User: A glutamate at the end of a helix, in a stretch crowded with acidic residues, stands out at this site on a PIN domain-containing protein from Bacillota. The target sequence is: MIERCLNLIKYLLDTNIIIYNKKGLTPAVEFLAEIEENPEVEIIYSTIVEAELFSYPNLTAEDERQFEDALKTGEIIDVNSKIARKAGELRKISRNIYNKKLKLPDALVAATAMEHAATLITRNENDFNHLLNHGLSLYNPFK

The starting design, an 83-residue helical minibinder, is: MDERLVEILDEFLEDLARVSRENPEAALEFVREGMDVMQAGGFDERERRFIRAFFRIARQSAKRKGGRVDVAKLRRLLRRFLQ

Backbone model:
Amino acid sequence: MIERCLNLIKYLLDTNIIIYNKKGLTPAVEFLAEIEENPEVEIIYSTIVEAELFSYPNLTAEDERQFEDALKTGEIIDVNSKIARKAGELRKISRNIYNKKLKLPDALVAATAMEHAATLITRNENDFNHLLNHGLSLYNPFK
Amino acid sequence: MDERLVEILDEFLEDLARVSRENPEAALEFVREGMDVMQAGGFDERERRFIRAFFRIARQSAKRKGGRVDVAKLRRLLRRFLQ
Repeated sequence: MIERCLNLIKYLLDTNIIIYNKKGLTPAVEFLAEIEENPEVEIIYSTIVEAELFSYPNLTAEDERQFEDALKTGEIIDVNSKIARKAGELRKISRNIYNKKLKLPDALVAATAMEHAATLITRNENDFNHLLNHGLSLYNPFK
Repeated sequence: MDERLVEILDEFLEDLARVSRENPEAALEFVREGMDVMQAGGFDERERRFIRAFFRIARQSAKRKGGRVDVAKLRRLLRRFLQ
């Protein structure tokens, strides 16, 4: 038995949640404040999210430090072959069953969430909602 | 093995309590430096998950209270890890 963490909850934070928290948008700020103080929460990030944060235009040294601080709150998950193949599968499902064009970065993030049994936290529900029937857990703090 | 991590973090908490009391404006950076040192250590995955949660809570406490960190909460969290 895991005596200390019986109800560990795993969240993958999407890029937009990190950006909206930085901009002070209340739903992101309140959600992150709640989960950051909860020891039963595990936070993870994708290297895709890392890439998107550090491609921010006119990135200052202070912006980089703030993004580094945010990423240190959780484990950064690399895209390995298993995640990449899952992302390809999700893109085929999206196209063939739902007639939706799932962008590769989104597919990689969703695949990471699925492979790690994490709930994907994002404002962009519409990009992912068709995948709920295929094993994705999703939460939008802006709803 | 768990006792080694607990001893290290308990010493860190003693230092953090002193910093928080005597020089609260330095507390956030003290937490950041501690986190970097601990994440570079040779801990297993279970220990690393605890380290991330511990320092996430310490960082948030330092930010919200102007460096007046809730050390008692962190010490309670540390004791739970041993159980």

How do the two fit together?

Advisor: That glutamate is the target's E37. The binder's third helix lies across it, the following loop and nearby strands, while its second helix meets the target's R65, D69 and K72. All structures and effects on binding here are computed, with outcomes coming from an interface score and none from experiment. Each trial is compared with the working design, the best so far.

User: The first trial replaces I with W at binder position 57. What happens?

Advisor: I57, in the third helix, rests against the target's E37 and P39. With tryptophan, predicted binding is reduced. No reliable pose emerges, so the new contacts are unknown, but the broad ring may be too large for a spot that accommodates isoleucine.

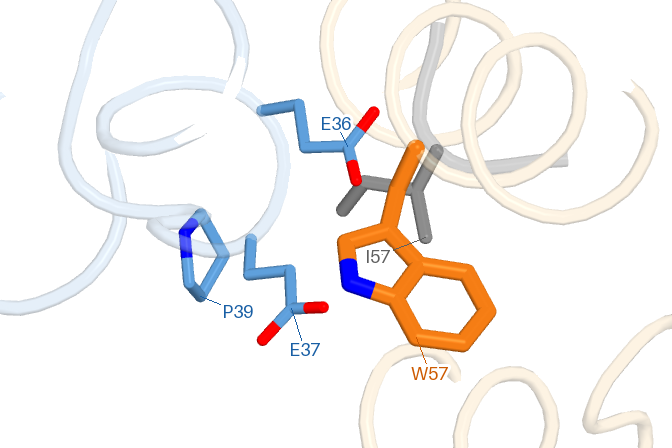
I to W at binder position 57 near the target's E36, E37 and P39, with the old side chain gray, the new one orange and target residues blue. The close-ups each come from a single predicted structure, whose polar contacts are dashed; the description keeps to bonds found in a majority of the models.

User: What about D to Y at position 36 together with R to H at position 64?

Advisor: Both original residues form salt bridges, the binder's D36 with the target's K72 and its R64 with the target's E37. The variant is inferior by the score and cannot be placed with confidence. Losing charge pairing is a plausible cause, though either replacement could be responsible.

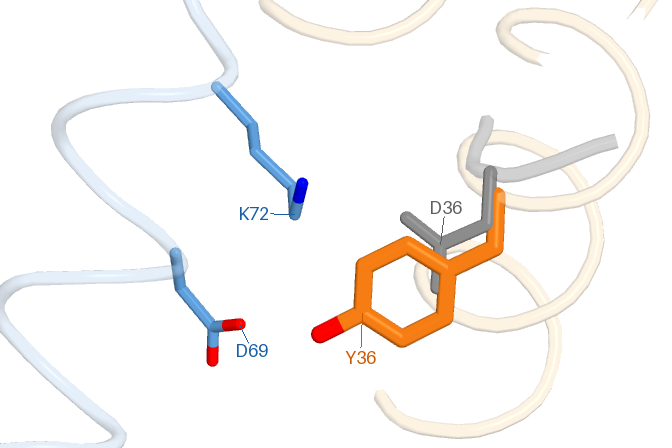
D to Y at binder position 36, with the target's D69 and K72.

User: And R to N at position 49?

Advisor: R49, in the third helix, lies against E42 on a target strand. Predicted binding is reduced, and the pose becomes uncertain. Asparagine is shorter and neutral, so it may lose both reach and attraction toward this acidic surface.

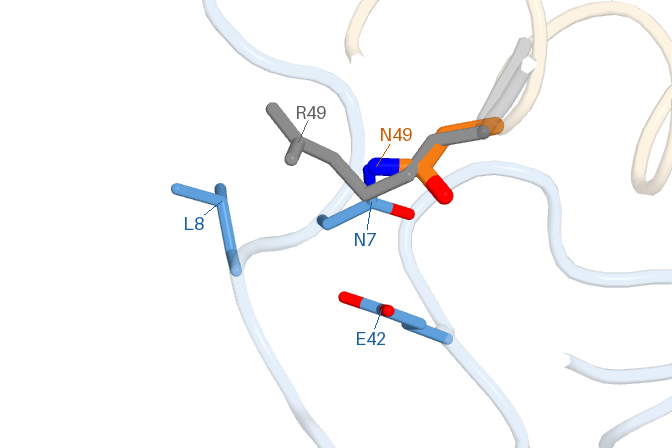
R to N at binder position 49, beside the target's N7, L8 and E42.

User: How does D to E at position 36 fare with R to H at position 52?

Advisor: The binder's D36 pairs with the target's K72, and its R52 lies over the target's G74 and E75. This combination is inferior by the score, with no dependable pose. Glutamate keeps the charge but lengthens the side chain, while histidine gives up reach and most of the positive charge. Their effects cannot be separated.

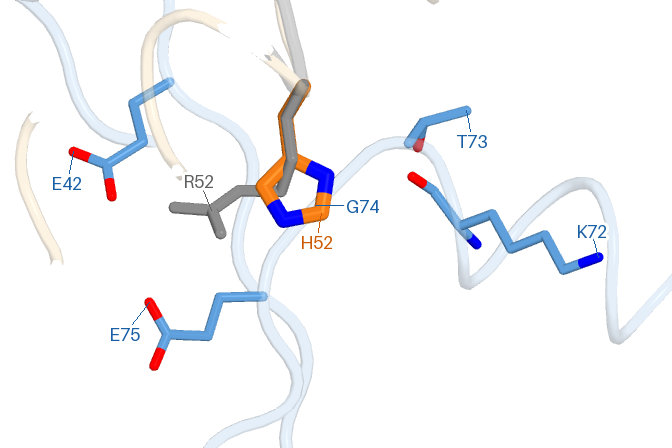
R to H at binder position 52, with the target's E42, K72, T73, G74 and E75.

User: What does F to W at position 81 do?

Advisor: F81, in the fourth helix, has no lasting contact with the target. Predicted binding is essentially unchanged. Tryptophan finds no steady partner either, which probably explains the result. Elsewhere, the binder's E45 comes near the like-charged target E42, without evident cost.

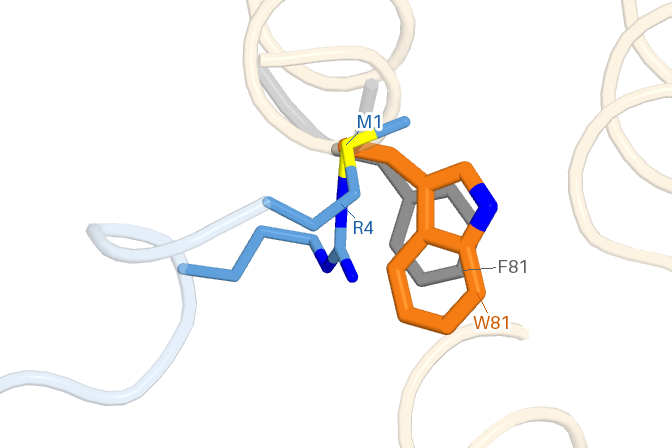
F to W at binder position 81, with the target's M1 and R4.

User: Suppose the replacement is R to W at position 64.

Advisor: R64 makes a salt bridge from the third helix to the target's E37. The score puts the variant about level with the working design. Tryptophan holds no steady target contact, so that bridge appears dispensable. This shifts suspicion in the earlier pair toward tyrosine at binder position 36, although histidine at 64 is untested alone.

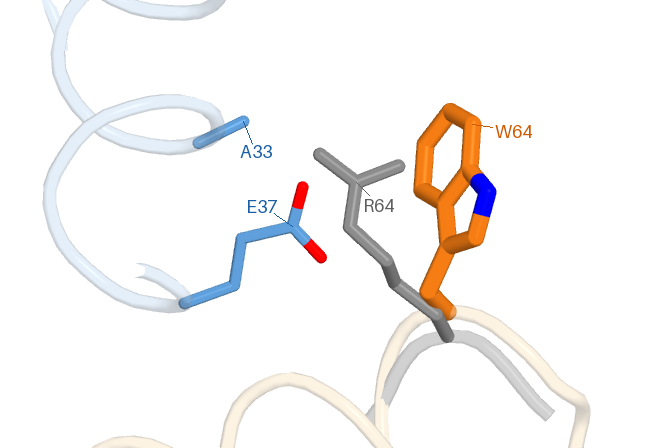
R to W at binder position 64, near the target's A33 and E37.

User: And K to R at position 73?

Advisor: K73, in the fourth helix, only grazes the target's E37. The replacement leaves predicted binding about unchanged. Arginine lies against that glutamate, forms a salt bridge with it and hydrogen-bonds to its backbone. Why these added contacts bring no gain is unclear.

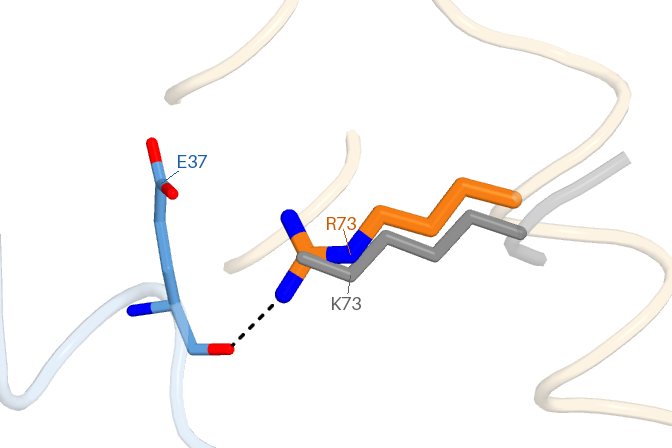
K to R at binder position 73, beside the target's E37.

User: What follows from R to A at position 56?

Advisor: R56, in the third helix, hydrogen-bonds to the backbone of the target's E36, N38 and V41, and presses against its E36, I43 and T73. Alanine is inferior by the score, and no trustworthy pose is found. Arginine can donate hydrogen bonds to several backbone carbonyls at once, so a methyl group probably leaves the binder without an anchor.

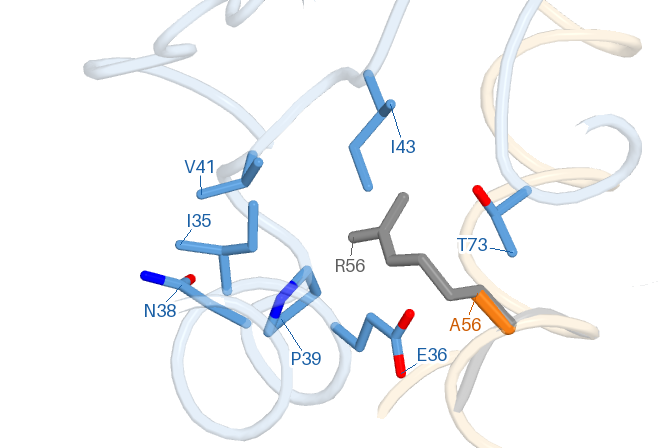
R to A at binder position 56, laid onto the earlier design's pose, with the target's I35, E36, N38, P39, V41, I43 and T73.

User: What about R to H at position 52 with R to N at position 56?

Advisor: The binder's R52 covers the target's G74 and E75, and its R56 holds the backbone around the target's loop. Predicted binding is reduced, again without a reliable pose. Asparagine can donate hydrogen bonds but likely falls short of arginine's partners. That fits the alanine result, though histidine may contribute too.

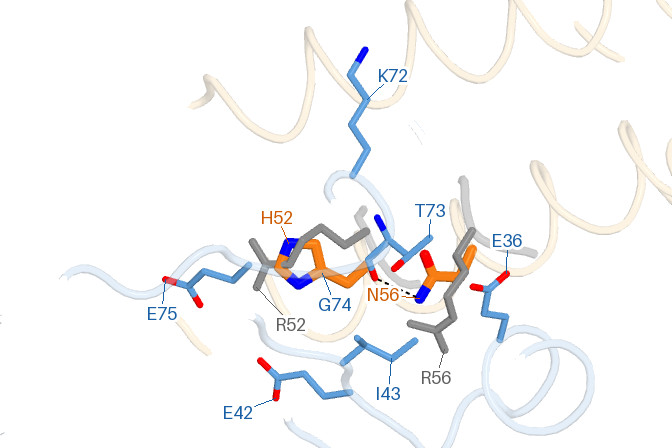
R to N at binder position 56 and R to H at 52, with the target's E36, E42, I43, K72, T73, G74 and E75.

User: How does A to K at position 53 turn out?

Advisor: A53, in the third helix, makes no consistent target contact. With lysine, predicted binding is greatly improved, and this becomes the working design. K53 hydrogen-bonds to the target's N7 and the backbone of its P39, and lies against that proline. The binder's Q60 also gains contact with target A33, while its L77 leaves target P39. A long, positive side chain probably bridges a gap to this acidic region that alanine cannot span.

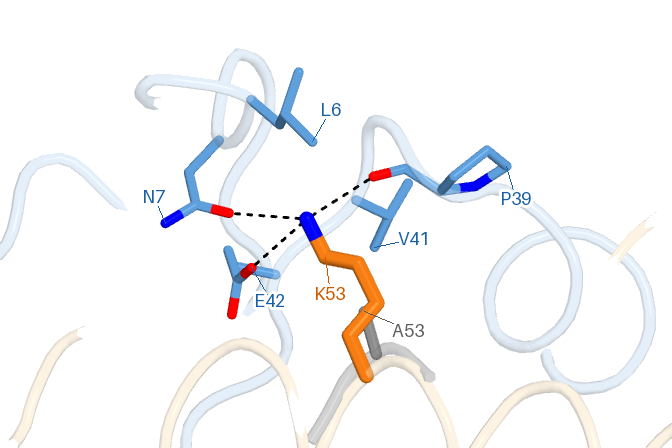
A to K at binder position 53, with the target's L6, N7, P39, V41 and E42.

User: What comes of Q to A at position 60?

Advisor: Q60, in the third helix, now touches the target's A33, E36 and E37. The variant is superior by the score and is carried forward. Alanine keeps contact with both glutamates, and the binder's K73 gains a salt bridge to target E37. Meanwhile, binder K53 loses its hydrogen bond to target N7, and binder R64 stops resting on target E37. A smaller side chain may let the helices settle together more comfortably.

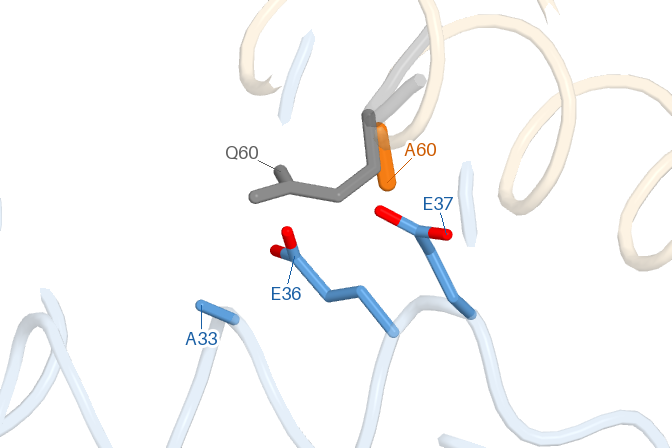
Q to A at binder position 60, facing the target's A33, E36 and E37.

User: And F to M at position 50 with K to R at position 65?

Advisor: Both sit in the binder's third helix without steady target contacts. Predicted binding is improved, so both replacements join the working design. M50 still has no regular partner, while the binder's new R65 forms a salt bridge with the target's E37. That bridge is a plausible reason, but methionine could help through the binder's own packing, and neither replacement is tested alone.

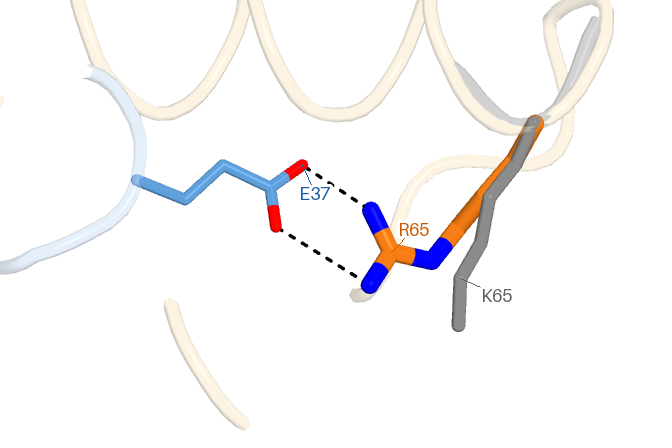
K to R at binder position 65, with the target's E37.

User: What does R to E at position 46 do?

Advisor: R46, early in the third helix, has no persistent target contact. Despite the charge reversal, predicted binding is about unchanged. Glutamate also stays unengaged, while the binder's R49 picks up contact with the target's E42. Position 46 probably lies too far out for its charge to matter.

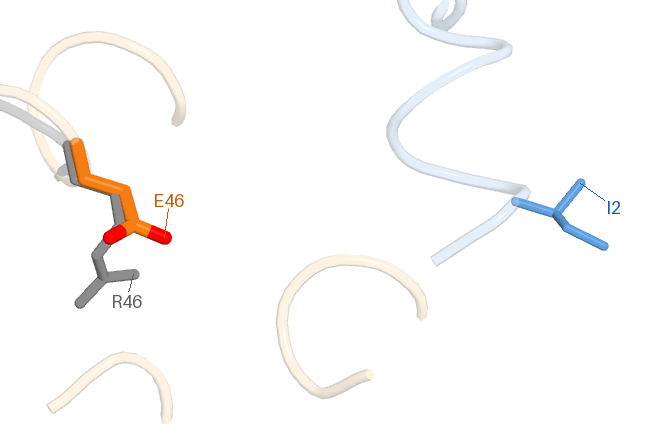
R to E at binder position 46, with the target's I2.

User: How about A to Y at position 60?

Advisor: The binder's A60 sits against the target's E36 and E37. Tyrosine is far inferior by the score. It touches both glutamates and the target's A33, as glutamine does, but the extra contact likely comes with crowding. Alanine ranks above both larger residues, which suggests that space here is tight.

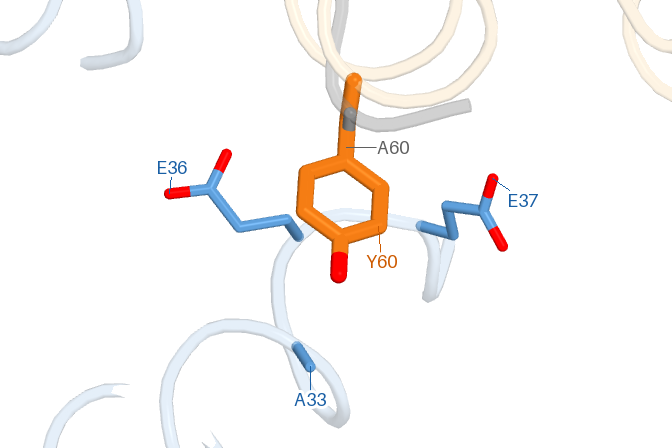
A to Y at binder position 60, against the target's A33, E36 and E37.

User: What happens with R to E at position 46 plus R to H at position 59?

Advisor: The binder's R46 has no steady partner, and its R59, in the third helix, leans on the target's D69. The pair leaves predicted binding roughly unchanged. E46 remains unengaged, while H59 keeps the contact with target D69 and adds a hydrogen bond. Binder M35 meets target T73, binder R64 touches target A33 and pairs with target E36, and binder Q39 leaves target K72. Since the replacement at 46 is neutral alone, histidine seems an adequate substitute at 59.

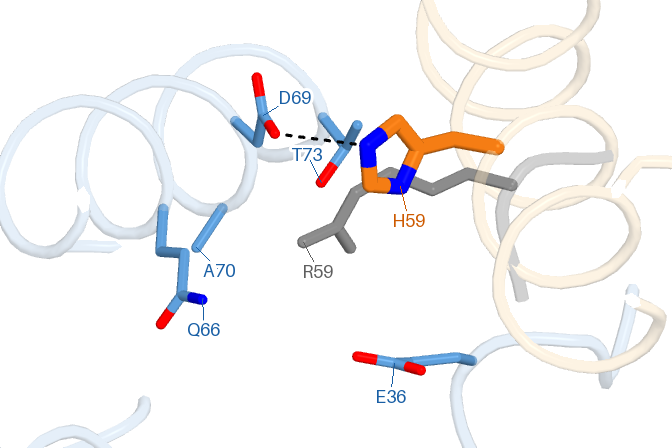
R to H at binder position 59, with the target's E36, Q66, D69, A70 and T73.

User: And D to N at position 70?

Advisor: D70 sits in a binder loop with no steady target contact. The score shows no real difference. Asparagine makes no lasting contact either, probably because the loop is too distant. Binder M35 and R64 again meet target T73 and A33 respectively, and binder Q39 leaves target K72, so those shifts seem to matter little.

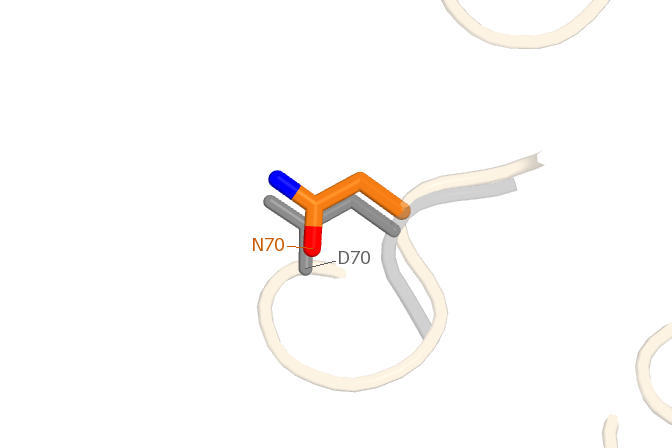
D to N at binder position 70, with no target residue close enough to be drawn.

User: Which design is best overall?

Advisor: It carries F to M at position 50, A to K at 53, Q to A at 60 and K to R at 65. It is far superior to the start by the score, and its predicted interface is confident. Its sequence is: MDERLVEILDEFLEDLARVSRENPEAALEFVREGMDVMQAGGFDERERRMIRKFFRIARASAKRRGGRVDVAKLRRLLRRFLQ

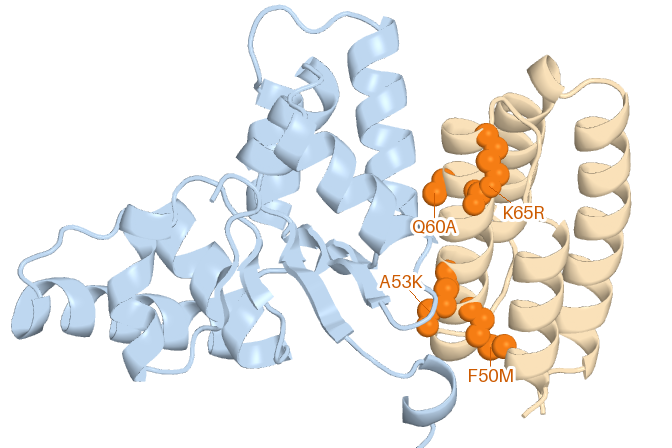
The whole final complex, with the target pale blue, the binder pale orange and side chains that differ from the start as orange spheres.

User: So what does this target want from a binder?

Advisor: The predictions favor a helix presenting long, positive side chains to the acidic region from target E36 to E42. Arginine at binder position 56 holds the target's backbone, and lysine at 53 reaches target P39 and, in the final model, forms a salt bridge with target E42. Between the helices, they favor isoleucine over tryptophan at binder position 57 and a small residue at 60.

They also favor keeping the binder's R49 and, less certainly, its R52, its D36 opposite target K72, and the pairing of M50 with R65, since the evidence for those comes from combined replacements. Binder positions 46, 59, 64, 70, 73 and 81 tolerate the replacements described without gaining from them, apart from the unresolved histidine at 64. For predicted binding, the things to avoid are shortening the arginines at 49 and 56 and placing large rings at 57 or 60.